Engineer: One lysine on the target, an EthD domain-containing protein from leotiomyceta, meets three binder side chains at once, through packing, a salt bridge and a hydrogen bond to its backbone. The binder is a helical minibinder of 63 residues.

The target sequence: MSSAPALKGPAPKPGRYVKISIFLRKLPHITDEYFHAYWANNHIIPALANKLFVEKVRRYNQHHITPELREQIQATGVPALDYDGVAEVWVDSLEDWKAISQDKDFIKAILPDEDHFLLKPNTFQIGYDNLVIGDEWQPKVA

The starting binder: MIEDELTPIERRFYRALLKSFRAQEADKPEALERAIEELREIAQSEDFSFRKFAELAMKAKRQ

Co-folded model of the target and the binder:
């Protein structure tokens, strides 16, 4: 506390992409199986049908938190978040995400569809990656 | 034409995706809603793959 180790360099610059994490909870009256299947197979349709989303989103990943995995981390006794999934979206800038999230066509298609499986409100986190191990993903060649 | 390389079900998906993008560009919300419903109907097919749907969406954005 009185003497912190010397820094080895500066904080990372913001990464090439802004990452938005959207933490999701399932509706209490549906099964976990329904939640994960609907999200993976049904809910992606209005997102992929939106031109602005497809144009601006550089990577979209779904992090599925199953009851088995939740139980496994809970059994370790470590503090753990209590969500059923995390939607992960990478865009070039926060402006691009704001444009997507405020697009009237996106909102009109997404919000009613969320009512089928999500306990709202969703919780958001915004940051950037500093890739330490692994390969950078690459966009598909046009 | 990209459509010539697609199976009949894939061609239906591709055309519905194009309708959705065109409806958005033209600011026609009712047409967009109809195109999304068409995509949902096609996606109920037992032969549909969400991975293939994502591939078709990426191809459609280039039109």

Analyst: That lysine is K51. Every structure and effect discussed here is a prediction, with no binding measurements behind it. Each mutant is compared with the working design, the best binder up to that point.

Engineer: How would L39Y with K61Y change the interaction with the target?

Analyst: It is predicted to weaken greatly. Binder L39, on helix 2, rests against target I45, and K61, on helix 3, against target V54. With both tyrosines, the binder has no reliable placement. The rings may be too bulky, but either mutation could be responsible.

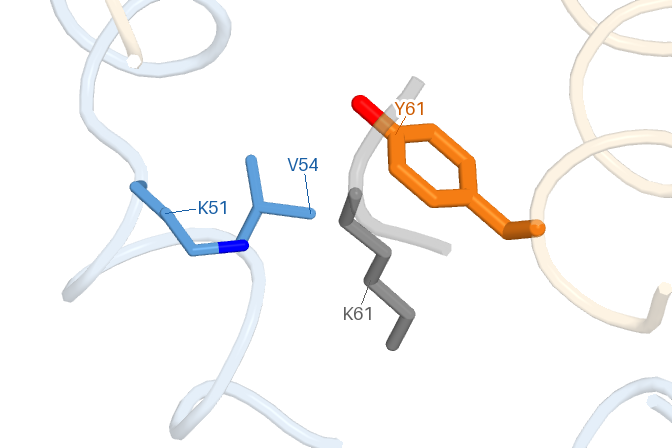
K61Y laid onto the earlier pose near target K51 and V54, with the old side chain gray, the new one orange and target residues blue. Dashes in these pictures mark polar contacts in a single prediction; only those that persist from model to model count as bonds in the text.

Engineer: Is it true that Q24H would leave predicted binding unaffected?

Analyst: Yes, essentially. Binder Q24, on helix 1, hydrogen-bonds to the backbone of target A49 and K51 and lies against N50 and D105. Histidine keeps that packing and bonds to target N50 and D103 instead, which looks like an even trade. Q24 stays.

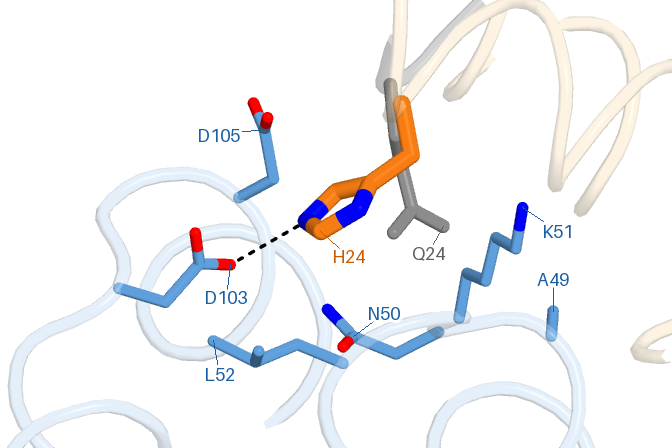
Q24H among target A49, N50, K51, D103 and D105.

Engineer: Briefly: Q24V and binding?

Analyst: Predicted to impair it. Glutamine's bonds to the target backbone give way to an uncertain pose. Valine is short and branched, and its side chain cannot hydrogen-bond, so it probably lacks both the reach and the chemistry for this spot.

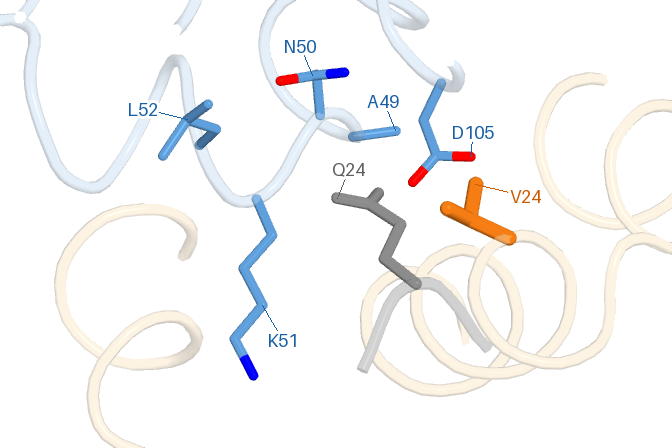
Q24V beside target A49, N50, K51 and D105.

Engineer: D27E with M58E would impair recognition of the target. True?

Analyst: Not true; predicted recognition stays steady. Binder D27, in a loop, loses its salt bridge to target K104 on becoming the longer glutamate. Binder M58 only grazes target V54, whereas E58 lies against target K140. The loss and gain may cancel, and neither mutation is kept.

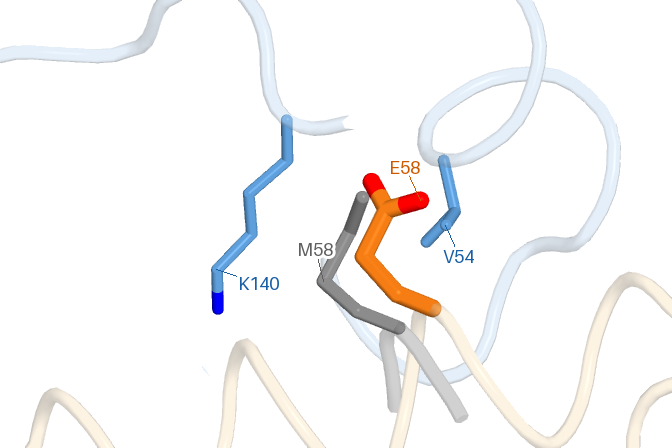
M58E with target V54 and K140.

Engineer: Is the Q24F mutant predicted to bind more strongly?

Analyst: No, it is predicted to bind far more weakly. Phenylalanine cannot make glutamine's hydrogen bonds, and no dependable pose emerges. Since histidine is tolerated, the trouble is probably this ring's greater size and lack of polar atoms.

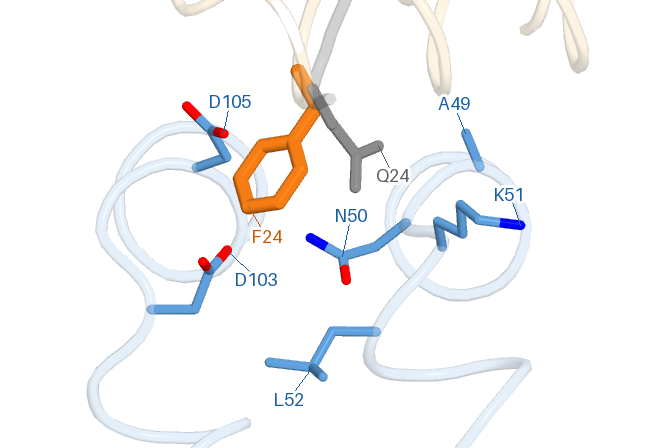
Q24F laid onto the earlier pose near target A49, N50, K51 and D105.

Engineer: How would F21W change the interaction?

Analyst: It likely wouldn't change its predicted strength. Binder F21 sits against target A49 and K51. Tryptophan keeps both, reaches target V54 and bonds to the backbone of L48. Meanwhile, binder Q24 trades its bond to target A49 for one to D103. The extra contacts bring no clear benefit, so F21 remains.

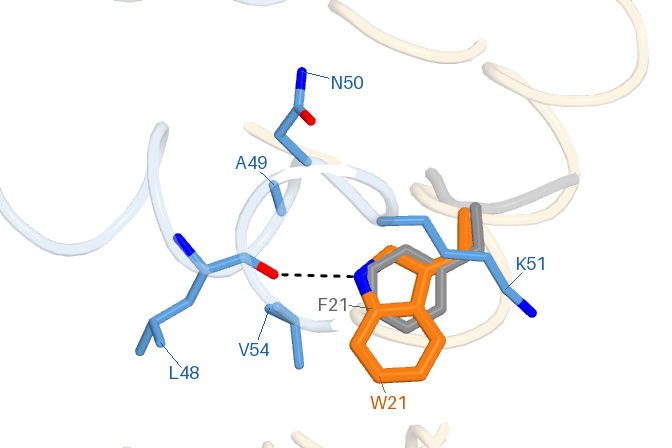
F21W against target L48, A49, K51 and V54.

Engineer: Would F53V with K61I leave binding unaffected?

Analyst: No, predicted binding rises sharply, and this becomes the working design. Binder F53 touches target I45 and L48, while valine keeps only L48. Binder K61 meets just target V54, while isoleucine spans K51, V54 and E55. Binder F21 also gains target V54, and Q24 packs against target K51. Isoleucine plausibly suits a patch made of valine and the carbon stems of charged residues, though the smaller residue at 53 may matter as much.

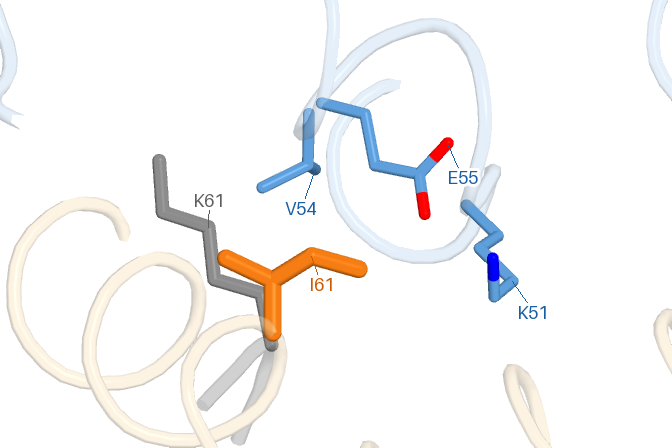
K61I beside target K51, V54 and E55.

Engineer: In short, what do E25Y and A57M do to binding?

Analyst: They are predicted to impair it severely. Binder E25 forms a salt bridge with target K51, and A57 sits against target V54. The mutant cannot be placed with confidence. Tyrosine removes the negative charge and methionine may crowd a close contact, so either could do the harm.

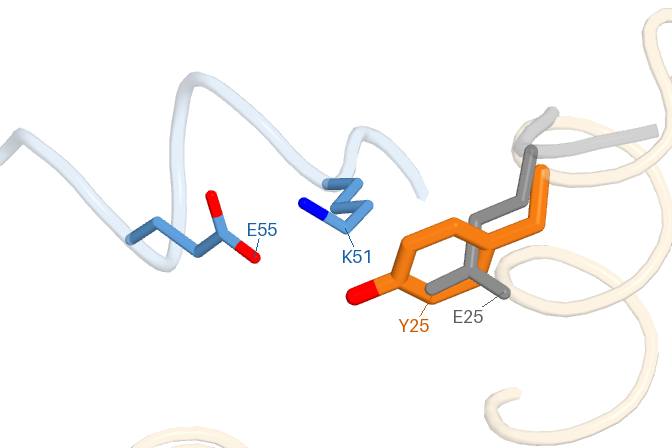
E25Y near target K51 and E55.

Engineer: L32Y would impair recognition. Is that so?

Analyst: No, modelled recognition holds level. Binder L32 touches target D105. Tyrosine keeps that contact and adds packing and a backbone hydrogen bond at target A49, but binder Q24 loses its own bond to A49 and gains one to D105. One donor seems simply to replace another, and L32 stays.

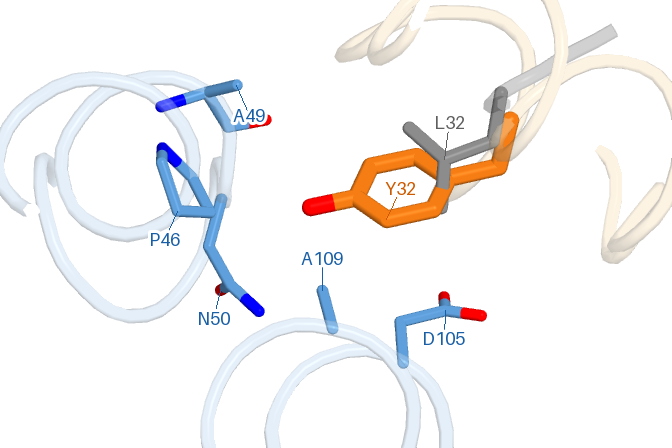
L32Y with target A49, N50 and D105.

Engineer: Is the mutant with L39F and A57M expected to bind more strongly?

Analyst: No, it is expected to bind much more weakly. Binder L39 and A57 contact target I45 and V54 respectively, and enlarging both leaves no trustworthy pose. Both mutants containing A57M fare badly, as do both with a ring at 39. That suggests limited room, although neither change appears alone.

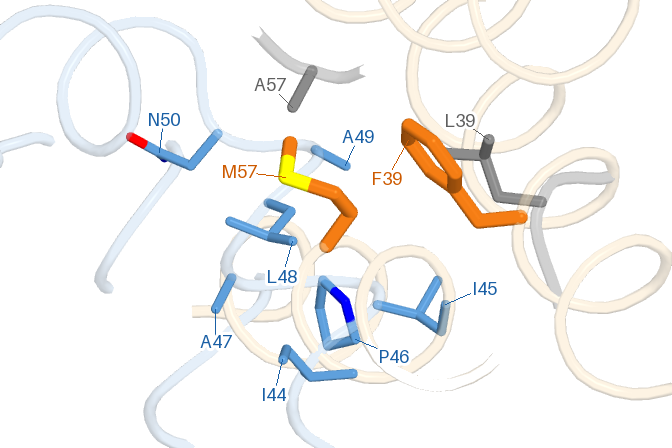
A57M and L39F laid onto the earlier pose near target I45, L48 and A49.

Engineer: How would Q24M with I61R alter the interaction?

Analyst: The prediction is little change, and neither is kept. Methionine loses glutamine's backbone bonds but still lies along target N50, K51 and D105, so a slender, flexible chain may suffice there. Arginine gives up isoleucine's contact with target K51 and bonds to the backbone of V54, while coming close to the like charge of target R58.

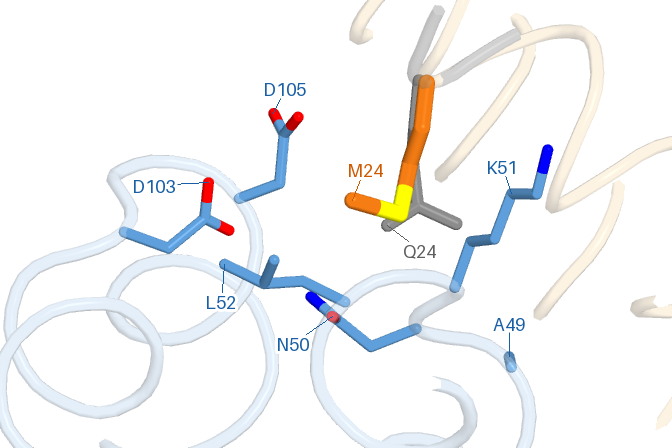
Q24M among target N50, K51 and D105.

Engineer: Is it true that Q24N with I61L would make no difference to binding?

Analyst: No, computed binding drops steeply. The shorter asparagine bonds to target D105 and the K51 backbone, but loses the A49 bond and glutamine's packing. Leucine keeps target K51 and E55 but misses V54. Binder D27 also loses its salt bridge to target K104 and sits near the negative D105. Reach and branching seem to matter, though the two effects cannot be separated.

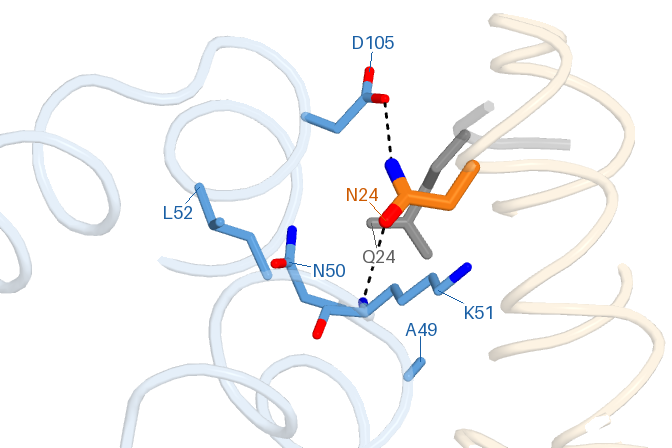
Q24N near target A49, K51 and D105.

Engineer: Briefly: F21R plus F50L, and binding?

Analyst: A large predicted loss. In the working design, F21 covers target A49, N50, K51 and V54, and F50 touches target N41 and I44. The mutant's placement is uncertain. Replacing a ring with a positive charge beside target K51 is a plausible cause, but F50L may contribute.

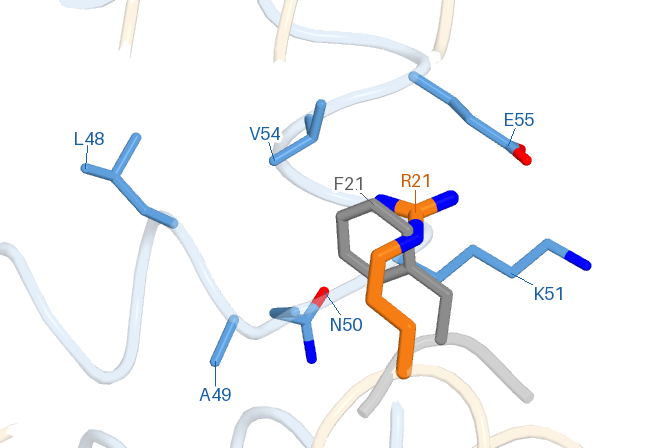
F21R beside target A49, N50, K51 and V54.

Engineer: V53A with I61R would impair recognition. True?

Analyst: Not true; predicted recognition is about the same, so the working design stands. Alanine hardly reaches target L48, which valine touches. Arginine again swaps contact with target K51 for a bond to the V54 backbone, near the positive R58. Binder F21 and Q24 also lose some packing.

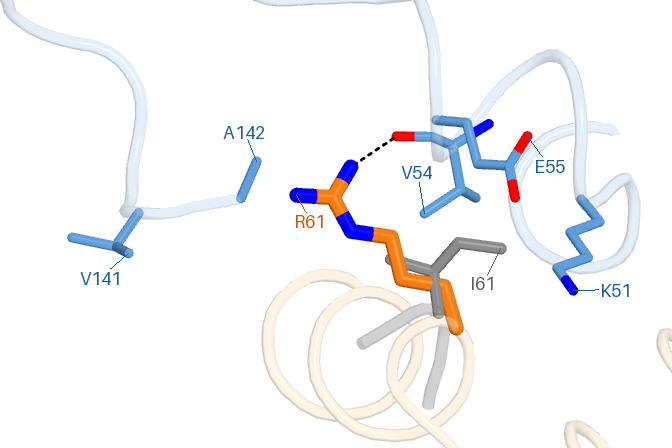
I61R with target K51, V54 and E55.

Engineer: Is V53A alone predicted to bind more strongly?

Analyst: Yes, it appears to, and it joins the working design. Contact with target L48 fades, while binder R62 settles against target A142. Those contacts don't readily explain the gain, though a small side chain may let helix 3 seat more comfortably. The result also implies that I61R cancels this benefit when the two are paired.

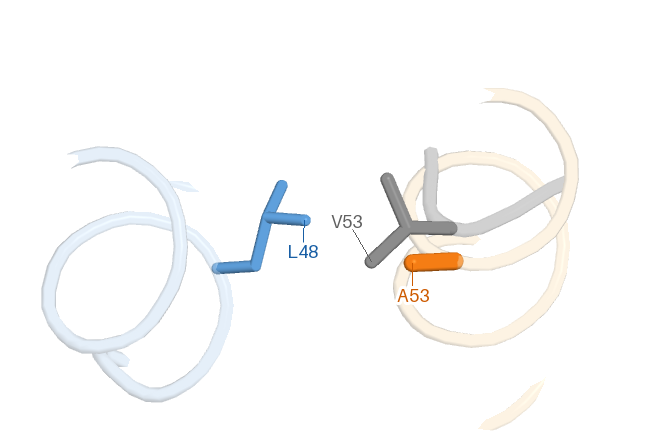
V53A next to target L48.

Engineer: How would R40L with R62L change the interaction?

Analyst: They are predicted to weaken it. Leucine at binder position 40 still touches target I45 but cannot make arginine's salt bridge to target D113. At 62, arginine's packing against target A142 dwindles to a slight brush with V141 and A142. The lost charge pair is the likelier cause, but it isn't isolated.

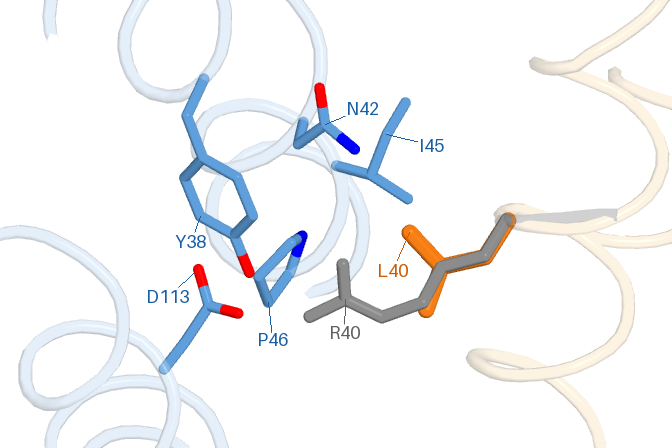
R40L near target I45, P46 and D113.

Engineer: Would E46D with F50P leave binding as it is?

Analyst: No, predicted binding rises, and both are carried forward. Binder residue 46, in a loop, has no stable target contact in either form, and proline touches target N41 as phenylalanine does. Binder R40 shifts from target I45 to P46. The contacts offer little explanation. Proline may steady the beginning of helix 3, or aspartate the loop before it.

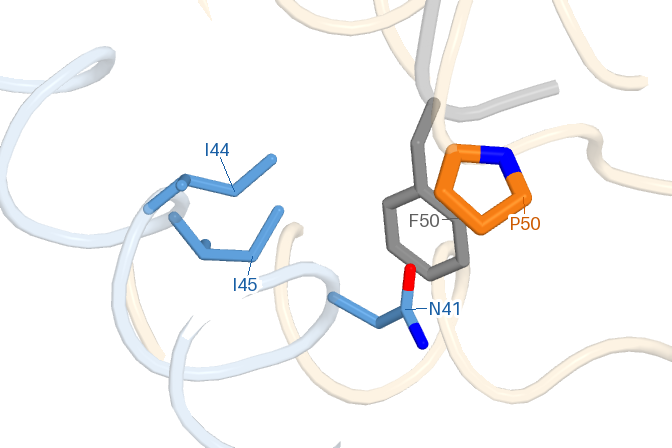
F50P beside target N41, I44 and I45.

Engineer: In brief, what do P50G and I61R do to binding?

Analyst: They are predicted to impair it greatly. Glycine replaces proline's packing with a backbone hydrogen bond to target N41. Arginine bonds to the backbone of target V54 but loses K51 and E55, and binder A57 loses V54 as M58 gains it. Glycine's flexibility may loosen the helix, adding to any cost of arginine.

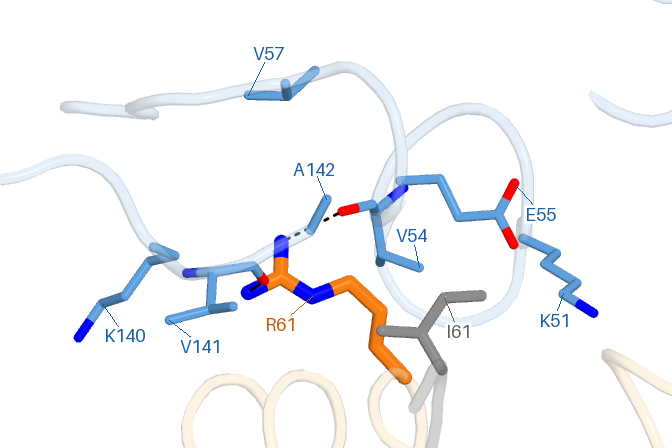
I61R near target K51, V54, E55 and V57.

Engineer: Which design is best overall?

Analyst: The one carrying E46D, F50P, F53A and K61I relative to the start. It is predicted to bind far better than the starting binder, and its interface is modelled with confidence.

Its sequence: MIEDELTPIERRFYRALLKSFRAQEADKPEALERAIEELREIAQSDDFSPRKAAELAMKAIRQ

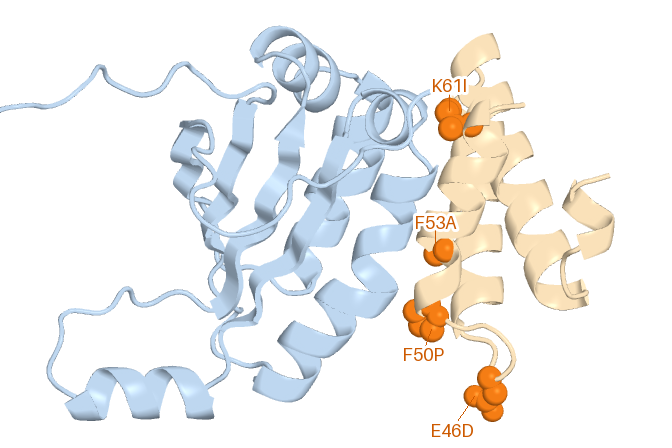
The final complex, with the target pale blue, the binder pale orange and side chains that differ from the start as orange spheres.

Engineer: What does this target want from a binder?

Analyst: The predictions favor close nonpolar packing along target I45, L48, A49 and V54. Binder F21 lays a ring over the stretch around target K51, and I61 spans K51, V54 and E55. Binder F13 and A43 cover target I45, while I36 and L39 meet A49. Facing target L48, helix 3 does well with small residues, with alanine at 53, 54 and 57, and the best design has proline at 50.

Around that patch, they favor complementary charges: binder E25 with target K51, D27 with target K104, and R40 with target D113. Binder S20 and Q24 bond to the target backbone. Position 24 seems to need reach without great bulk, so glutamine or histidine serves, and perhaps methionine.

They disfavor valine or phenylalanine at binder position 24. With less certainty, because the mutations come in pairs, they also disfavor asparagine at 24, rings at 39, methionine at 57, arginine at 21, glycine at 50, replacing I61 and removing the charge at 25 or 40. An added hydrogen bond is no guarantee of better predicted binding, especially when it displaces one already there.